# A nanobody against a Chryseobacterium YhcG N-terminal domain

The nanobody covered a largely helical surface of the YhcG N-terminal domain-containing protein from Chryseobacterium, where aromatic and aliphatic side chains lay among lysines and glutamines. The structures and outcomes described here were all computed, and no binding was measured.

Target sequence: MLQNQNHQQLITDLKELVDKTKYQVAAQVNSAMVVLYWKIGQRINEDILGNKRAEYGKEIIFQISQQLTLEFGNSFSEKNIRKMIQFASVFDDFEIVTSAMRQLS

Starting nanobody: QWQLVESGGGLVQAGGSLRLSCTASGFTVDDNLMGWYRQTAGNEREWVAFIVLLDITLYADSVKGRFTISRDNAKNTVYLQMNSLKPEDTAVYYCATGEVEGDIRTDYWGQGTPVTVSS

Structure prediction before any mutation:
């Protein structure tokens, strides 16, 4: 049986190309999801600030979690919605968020 | 009641490393967004690192590639691993989180842990 080092190096090179591409795609998806979560938190914060009732925040988080979980799954649990709200509260400038996101690429 | 206690600061030479710890009580670090800030003399606190949803980490440009934020849920602790330290990293480092209840936002900070990087 004839084997040579050319096939092994070729296979190694192809694996690296596949892995690099998968990593780049995953990084881009993560960046997009972080921006989405920030925007969701921002939009909820705007709604809460526009309504001054003490219990409104709990009401809206429950309703959002119900509806989004049904359509998109457990990523939109009440716990995760609260984290999105926290995120937007800390980073209240969209330009700062997009600047931080460029570091993921 | 929510509390954060930082530790691990100190004096280190440039090029050295430190690991800061932030232990939380009253809440779980897994359920909340956790981050690190720092403050140099005469300046406002500036953002350093955050863990967001999906354990995605974010870093300020000035520390990217040198600092790593991580979380240990079993110890209810967040870490900041600081490598390749520079004199400009000299600051008081704070662990932080926020609670949102209704239209009220409450920010929680630790006492801070001072870090001095000598040249």
């Amino acid at each position: 049986m004839l084997q040579n080092q050319n096939h092994q190096q070729l296979i190694t090179d192809l694996k690296e190309l596949v892995d690099k591409t998968k990593y780049q795609v995953a990084a881009q998806v993560n960046s997009a999801m972080v921006v989405l979560y920030w925007k969701i938190g921002q939009r909820i914060n705007e709604d809460i600030l526009g309504n001054k009732r003490a219990e409104y925040g709990k009401e809206i988080i429950f309703q959002i979690s119900q509806q989004l979980t049904l359509e998109f799954g457990n990523s939109f649990s009440e716990k995760n919605i609260r984290k999105m709200i926290q995120f937007a509260s800390v980073f209240d400038d969209f330009e700062i968020v997009t600047s931080a996101m460029r570091q993921l690429s | 009641q929510w509390q954060l206690v930082e530790s691990g600061g100190g004096l280190v030479q440039a090029g050295g490393s430190l690991r800061l710890s932030c232990t939380a009580s009253g809440f779980t670090v897994d359920d909340n967004l956790m981050g690190w800030y720092r403050q140099t003399a005469g300046n406002e606190r500036e953002w350093v690192a955050f863990i967001v949803l999906l354990d995605i980490t974010l870093y300020a440009d000035s520390v990217k590639g040198r600092f790593t934020i991580s979380r240990d849920n079993a110890k209810n602790t967040v870490y900041l691993q600081m490598n390749s330290l520079k004199p400009e990293d000299t600051a008081v480092y704070y662990c932080a989180t926020g609670e949102v209840e209704g239209d009220i936002r409450t920010d929680y900070w630790g006492q801070g842990t001072p870090v001095t990087v000598s040249s």

Residues are numbered sequentially along each chain, without an antibody numbering scheme. At the start, the binder's CDR2 lay against target Tyr37, Phe87 and Phe91, CDR1 met Lys79, Lys83 and Gln86, and CDR3 reached Lys58, Ile85 and Ser89. Each design was compared with the template, the best design so far, and its mutations were carried forward only if it ranked higher.

## 1. Asp103Tyr

Asp103, in the binder's CDR3, only grazed target Ile48 and Lys52. The Asp103Tyr variant showed essentially unchanged predicted binding. The tyrosine lay against target Lys52, Arg53 and Ala54, but covering this peripheral patch apparently added little.

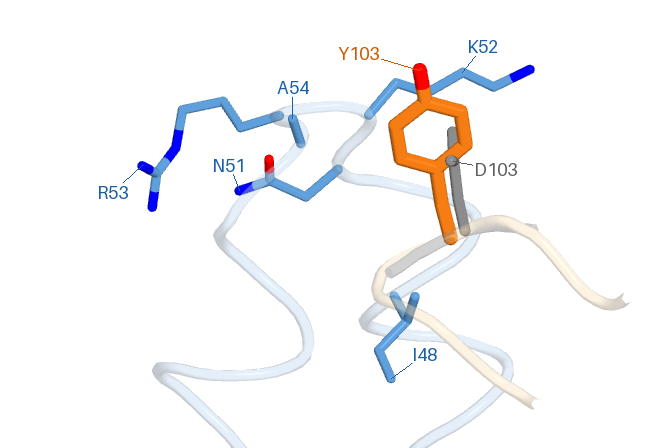
Asp103Tyr near target Lys52, Arg53 and Ala54, with the old side chain gray, the new one orange and target residues blue. Each close-up shows one of several predicted models, with close polar atoms joined by dashes; the text follows the consensus of the predictions, so the two can differ.

## 2. Asp103Glu

The same loosely engaged aspartate was lengthened to glutamate. The predicted verdict was neutral. Glu103 merely brushed target Leu49 and Lys52, again suggesting that little depended on this position.

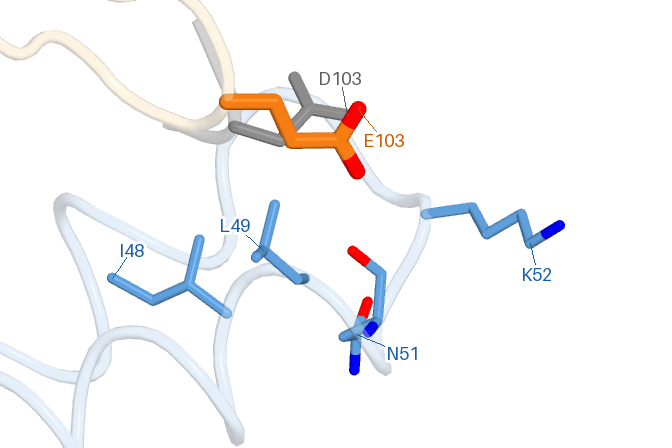
Asp103Glu near target Ile48, Leu49 and Lys52.

## 3. Asp30Val and Thr57Ile

Binder Asp30 formed a salt bridge with target Lys79 and a backbone hydrogen bond to Lys83, while binder Thr57 hardly reached target Leu104. After both mutations, expected affinity was on a par with the template.

Val30 lost the salt bridge but kept the backbone bond, and Ile57 made no lasting contact. The binder shifted, bringing its Trp47 onto target Ile96 and Ser99, which may have offset the loss.

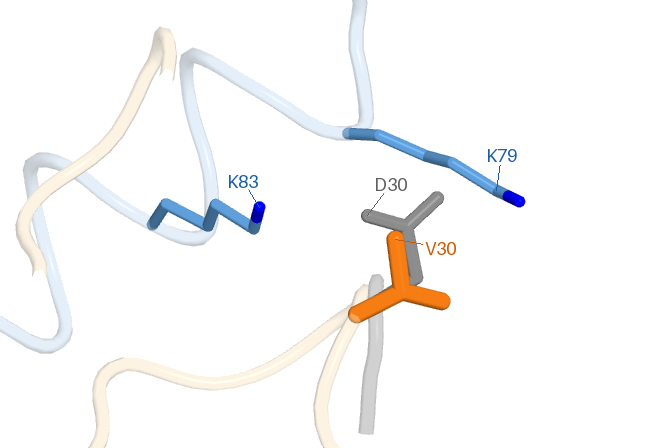
Asp30Val near target Lys79 and Lys83.

## 4. Gly102Phe

Gly102, in CDR3, made glancing contact with target Ile48, Ala54 and Gly57. The Gly102Phe variant showed about the same modelled binding as the template. The ring rested on target Ala54, and the binder moved so that its Trp47 left target Phe91 for Ile96. Contacts seem to have been traded without net benefit.

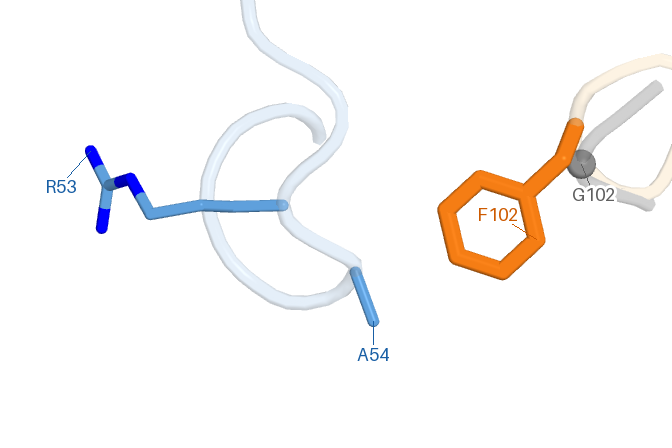
Gly102Phe near target Arg53 and Ala54, with the old binder overlaid on the new pose.

## 5. Asp30Gln and Arg105Thr

Binder Asp30 paired with target Lys79, and binder Arg105 lay against target Ser89, hydrogen bonding to its backbone. Their replacement by glutamine and threonine was computed to be neutral.

In a shifted pose, Gln30 kept only the backbone bond to target Lys83, while Thr105 touched target Ser89 and Val90. The salt bridge from position 30 again looked dispensable, as ion pairs exposed to water often are.

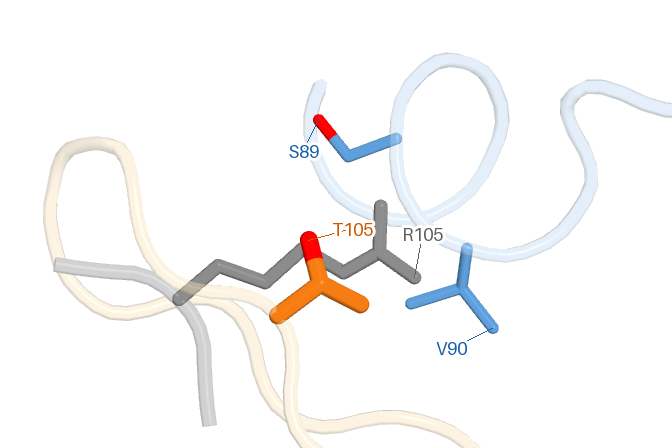
Arg105Thr near target Ser89 and Val90.

## 6. Asn32Arg

Asn32, in CDR1, touched and hydrogen bonded to target Gln86. After Asn32Arg, predicted affinity stayed level with the template. The arginine only skimmed target Lys83 and Gln86, but binder Thr97 gained a hydrogen bond to that glutamine, perhaps compensating.

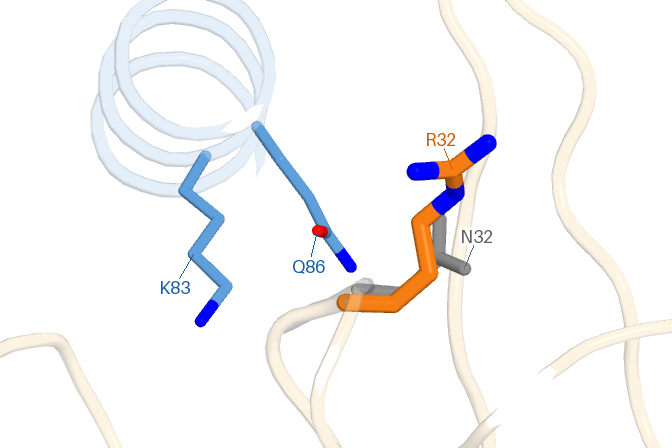
Asn32Arg near target Lys83 and Gln86.

## 7. Phe50Tyr and Ile56Arg

In CDR2, Phe50 sat against target Val90 and Phe91, and Ile56 against target Asn30, Val34 and Leu104. The variant carrying Phe50Tyr and Ile56Arg showed greatly improved predicted binding and became the template.

Tyr50 kept the same partners while adding a hydroxyl, and Arg56 lay along target Asn30 and Met33. Elsewhere, binder Trp47 gained a hydrogen bond to target Glu95 and binder Leu58 reached target Ser99 and Gln103, although other contacts disappeared. These changes did not clearly explain so large a gain, and neither mutation could be credited alone.

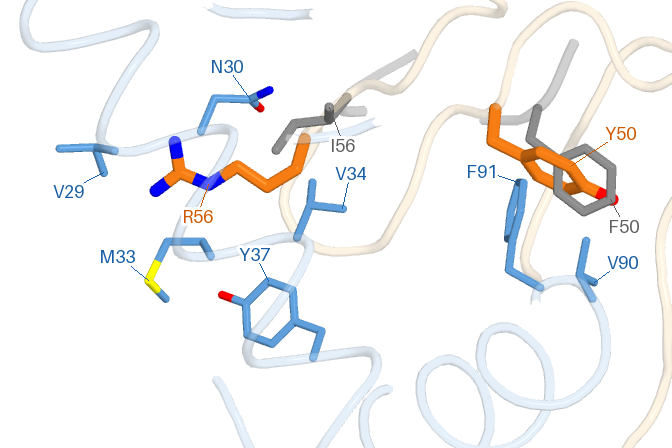
Ile56Arg and Phe50Tyr with target Asn30, Met33, Val34, Val90 and Phe91.

## 8. Leu54Thr and Leu58Gln

Binder Leu54 lightly touched target Tyr37, Ser75 and Asn80, whereas binder Leu58 rested on target Phe87, Phe91, Ser99 and Gln103. With threonine and glutamine in their places, the predicted verdict was a large loss.

The variant could not be placed reliably on the target, so its contacts were unknown. Putting a polar amide beside two phenylalanines was a plausible cost, but Leu54Thr may also have contributed.

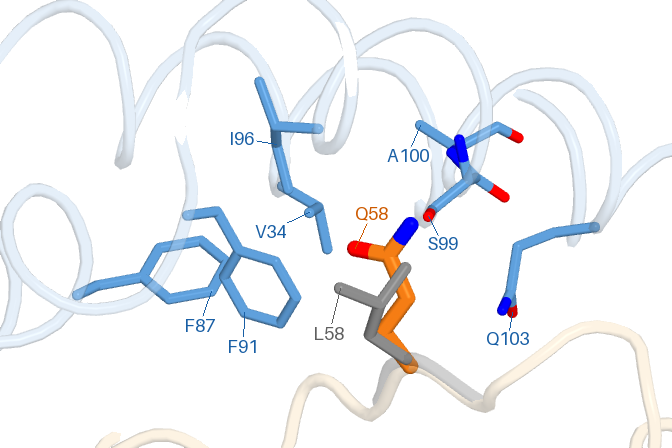
Leu58Gln near target Phe87, Phe91, Ser99 and Gln103, with the variant overlaid on the earlier design's pose.

## 9. Arg56Ala

Binder Arg56, lying along target Asn30 and Met33, was cut back to alanine. After Arg56Ala, the binder showed a gain in expected affinity, and this design, still carrying Tyr50, became the template.

The methyl group touched target Val34, while binder Leu33, Leu53 and Leu54 gained contacts with target Lys83, Phe87 and Met33, respectively. Removing a long, charged side chain probably let CDR2 settle against the nonpolar surface. The arginine was evidently not needed to sustain the earlier gain.

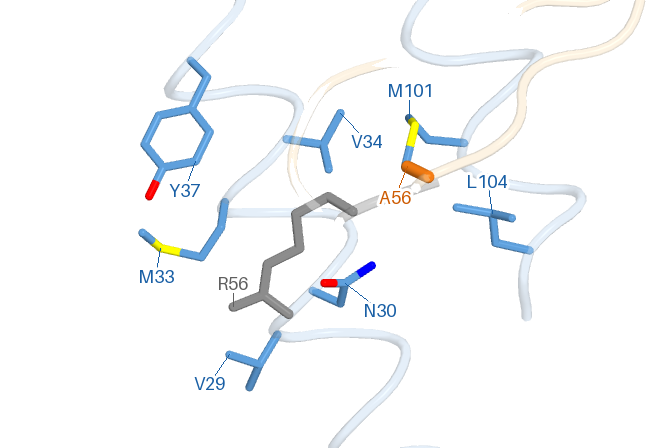
Arg56Ala near target Asn30, Met33, Val34 and Tyr37.

## 10. Gly102Asp

In the new template, binder Gly102 lay just within reach of target Ile48, Gly57, Lys58 and Ile61. The Gly102Asp variant showed sharply reduced predicted binding.

The aspartate only grazed target Ala54, the pose shifted, and the leucine contacts gained in the previous design were lost. A carboxylate with no partner may have been hard to accommodate here, with effects reaching the other loops.

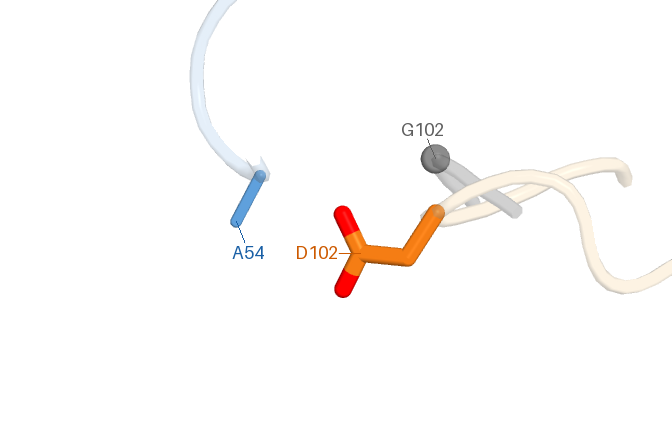
Gly102Asp near target Ala54, with the old binder overlaid on the new pose.

## 11. Leu53Val and Gly102Asp

Binder Leu53, nestled among target Tyr37, Lys83, Met84 and Phe87, was shortened to valine, and the lightly engaged Gly102 again became aspartate. The computed verdict was a loss.

Val53 exchanged target Phe87 for Asn80, and Asp102 again scarcely met target Ala54. As the binder moved, its Leu54 and Ala56 left target Val34, while its Asp30 gained a salt bridge with target Lys79. The loss was milder than with Gly102Asp alone, so valine may have suited the displaced pose, but it was never tried by itself.

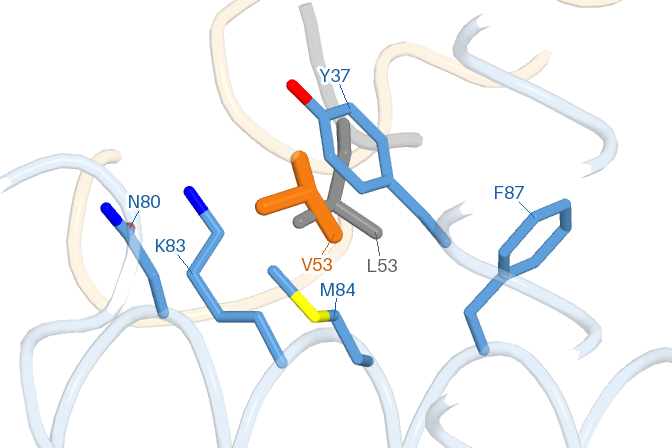
Leu53Val among target Tyr37, Asn80, Lys83, Met84 and Phe87.

## 12. Gly102Trp

Binder Gly102, with its faint contacts around target Gly57, was next replaced by tryptophan. After this mutation, predicted affinity fell far below that of the template.

The indole pressed against target Gly57, Lys58 and Ile61, but binder Val100 left target Arg82, and binder Arg105 exchanged its hydrogen bond to target Asn45 for one to the backbone of Ser89. Phenylalanine had been tolerated in the starting design, so bulk alone was an incomplete explanation. This template may have depended more on glycine's small size or flexibility.

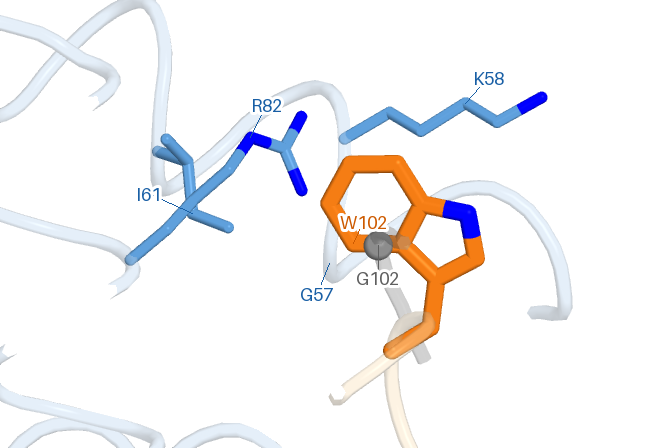
Gly102Trp near target Gly57, Lys58, Ile61 and Arg82.

## 13. Gly98Gln

Gly98, another CDR3 glycine, made only slight contact with target Gln86. The Gly98Gln variant showed no appreciable change in modelled binding. Gln98 hydrogen bonded to target Ser89 and, through its backbone, to Gln86, while binder Val100 lost contact with target Arg82. The new bonds may have done little more than replace bonds to water.

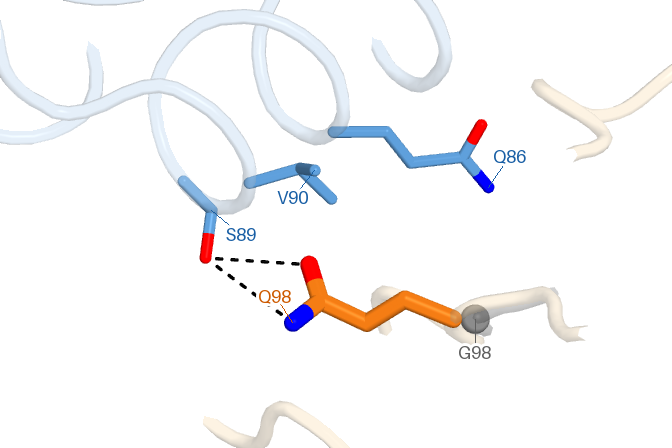
Gly98Gln near target Gln86, Ser89 and Val90.

## 14. Val100Tyr

Binder Val100 rested on target Arg82, Ile85 and Gln86. The predicted verdict on Val100Tyr was neutral. The ring lay against target Gln86 and Ser89, apparently exchanging one patch of the helix for another of similar value.

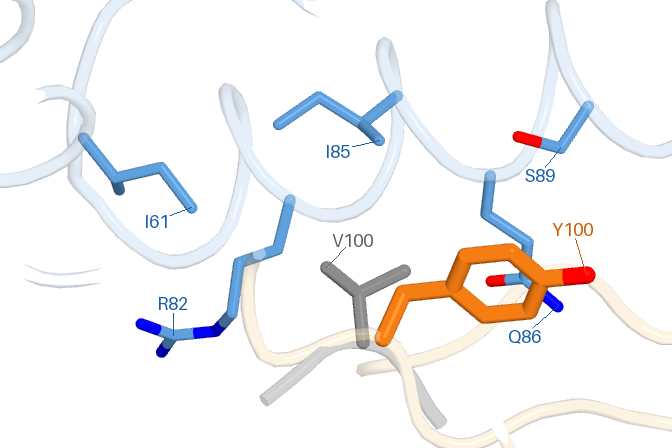
Val100Tyr near target Arg82, Ile85, Gln86 and Ser89.

## 15. Leu33Thr

Leu33, in CDR1, spanned target Lys83, Gln86 and Phe87. After Leu33Thr, the binder showed a loss in expected affinity relative to the template.

Thr33 touched target Phe87 and Phe91 and made a backbone hydrogen bond to Gln86. The pose shifted, however, separating binder Asp31, Trp47 and Tyr50 from target Lys79, Phe91 and Val90, respectively. The shorter side chain probably could not fill the leucine's space without moving its neighbors.

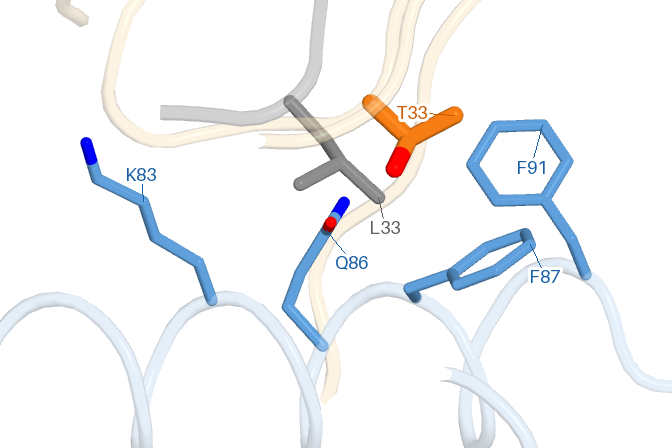
Leu33Thr near target Lys83, Gln86, Phe87 and Phe91.

## 16. Leu33Ala

The same leucine, bridging target Lys83, Gln86 and Phe87, was trimmed to alanine. The Leu33Ala variant showed reduced predicted binding. Ala33 made the same contacts as the threonine, again with a shifted pose and matching losses elsewhere. Since polar and nonpolar replacements behaved alike, lost volume was the likelier cause.

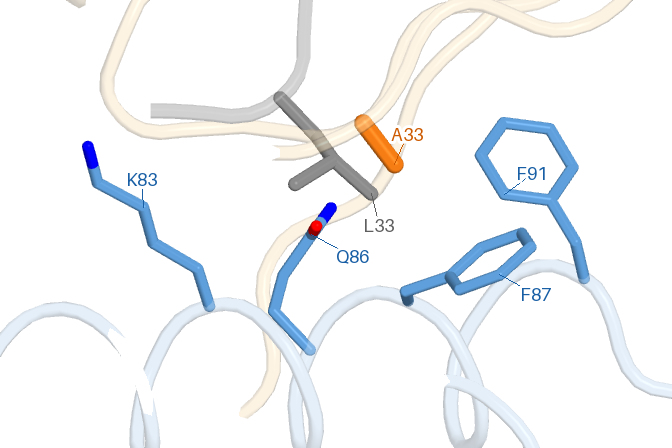
Leu33Ala near target Lys83, Gln86, Phe87 and Phe91.

## What this target wants from a binder

Design 9 was the best overall, differing from the start by Phe50Tyr and Ile56Ala. It ranked far above the starting nanobody, although its interface was predicted with only moderate confidence.

Final nanobody: QWQLVESGGGLVQAGGSLRLSCTASGFTVDDNLMGWYRQTAGNEREWVAYIVLLDATLYADSVKGRFTISRDNAKNTVYLQMNSLKPEDTAVYYCATGEVEGDIRTDYWGQGTPVTVSS

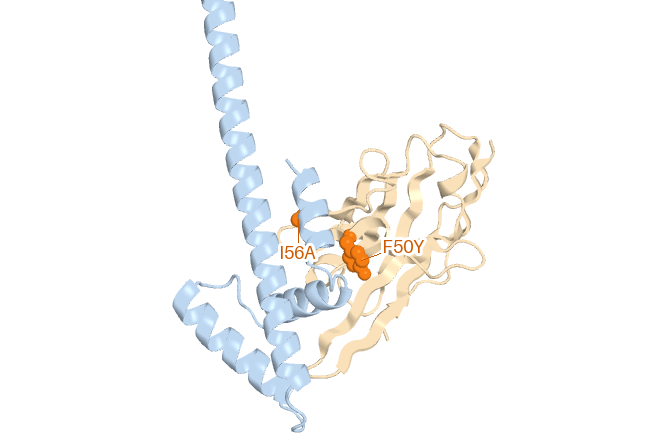
The final complex, with the target pale blue, the binder pale orange and side chains that differ from the start as orange spheres.

The predictions favored a nonpolar core over target Phe87 and Phe91, supplied by binder Leu33, Trp47, Tyr50, Val52, Leu53 and Leu58. Beside it, binder Leu54 and Ala56 covered the helix bearing target Val34. Tyrosine at binder position 50 with a small residue at 56 was the best combination tried, and leucine at 33 outranked both shorter replacements.

At the rim, binder Asp31 and Glu101 formed salt bridges with target Lys79 and Lys58, though neither was tested by mutation. Binder positions 30, 32, 57, 98, 100, 103 and 105 accepted the substitutions tried without predicted benefit.

The predictions disfavored shrinking binder Leu33, making Leu54 and Leu58 polar together, and replacing Gly102 with aspartate or tryptophan in the final template. Overall, they favored keeping the hydrophobic center well seated over adding contacts at its edge.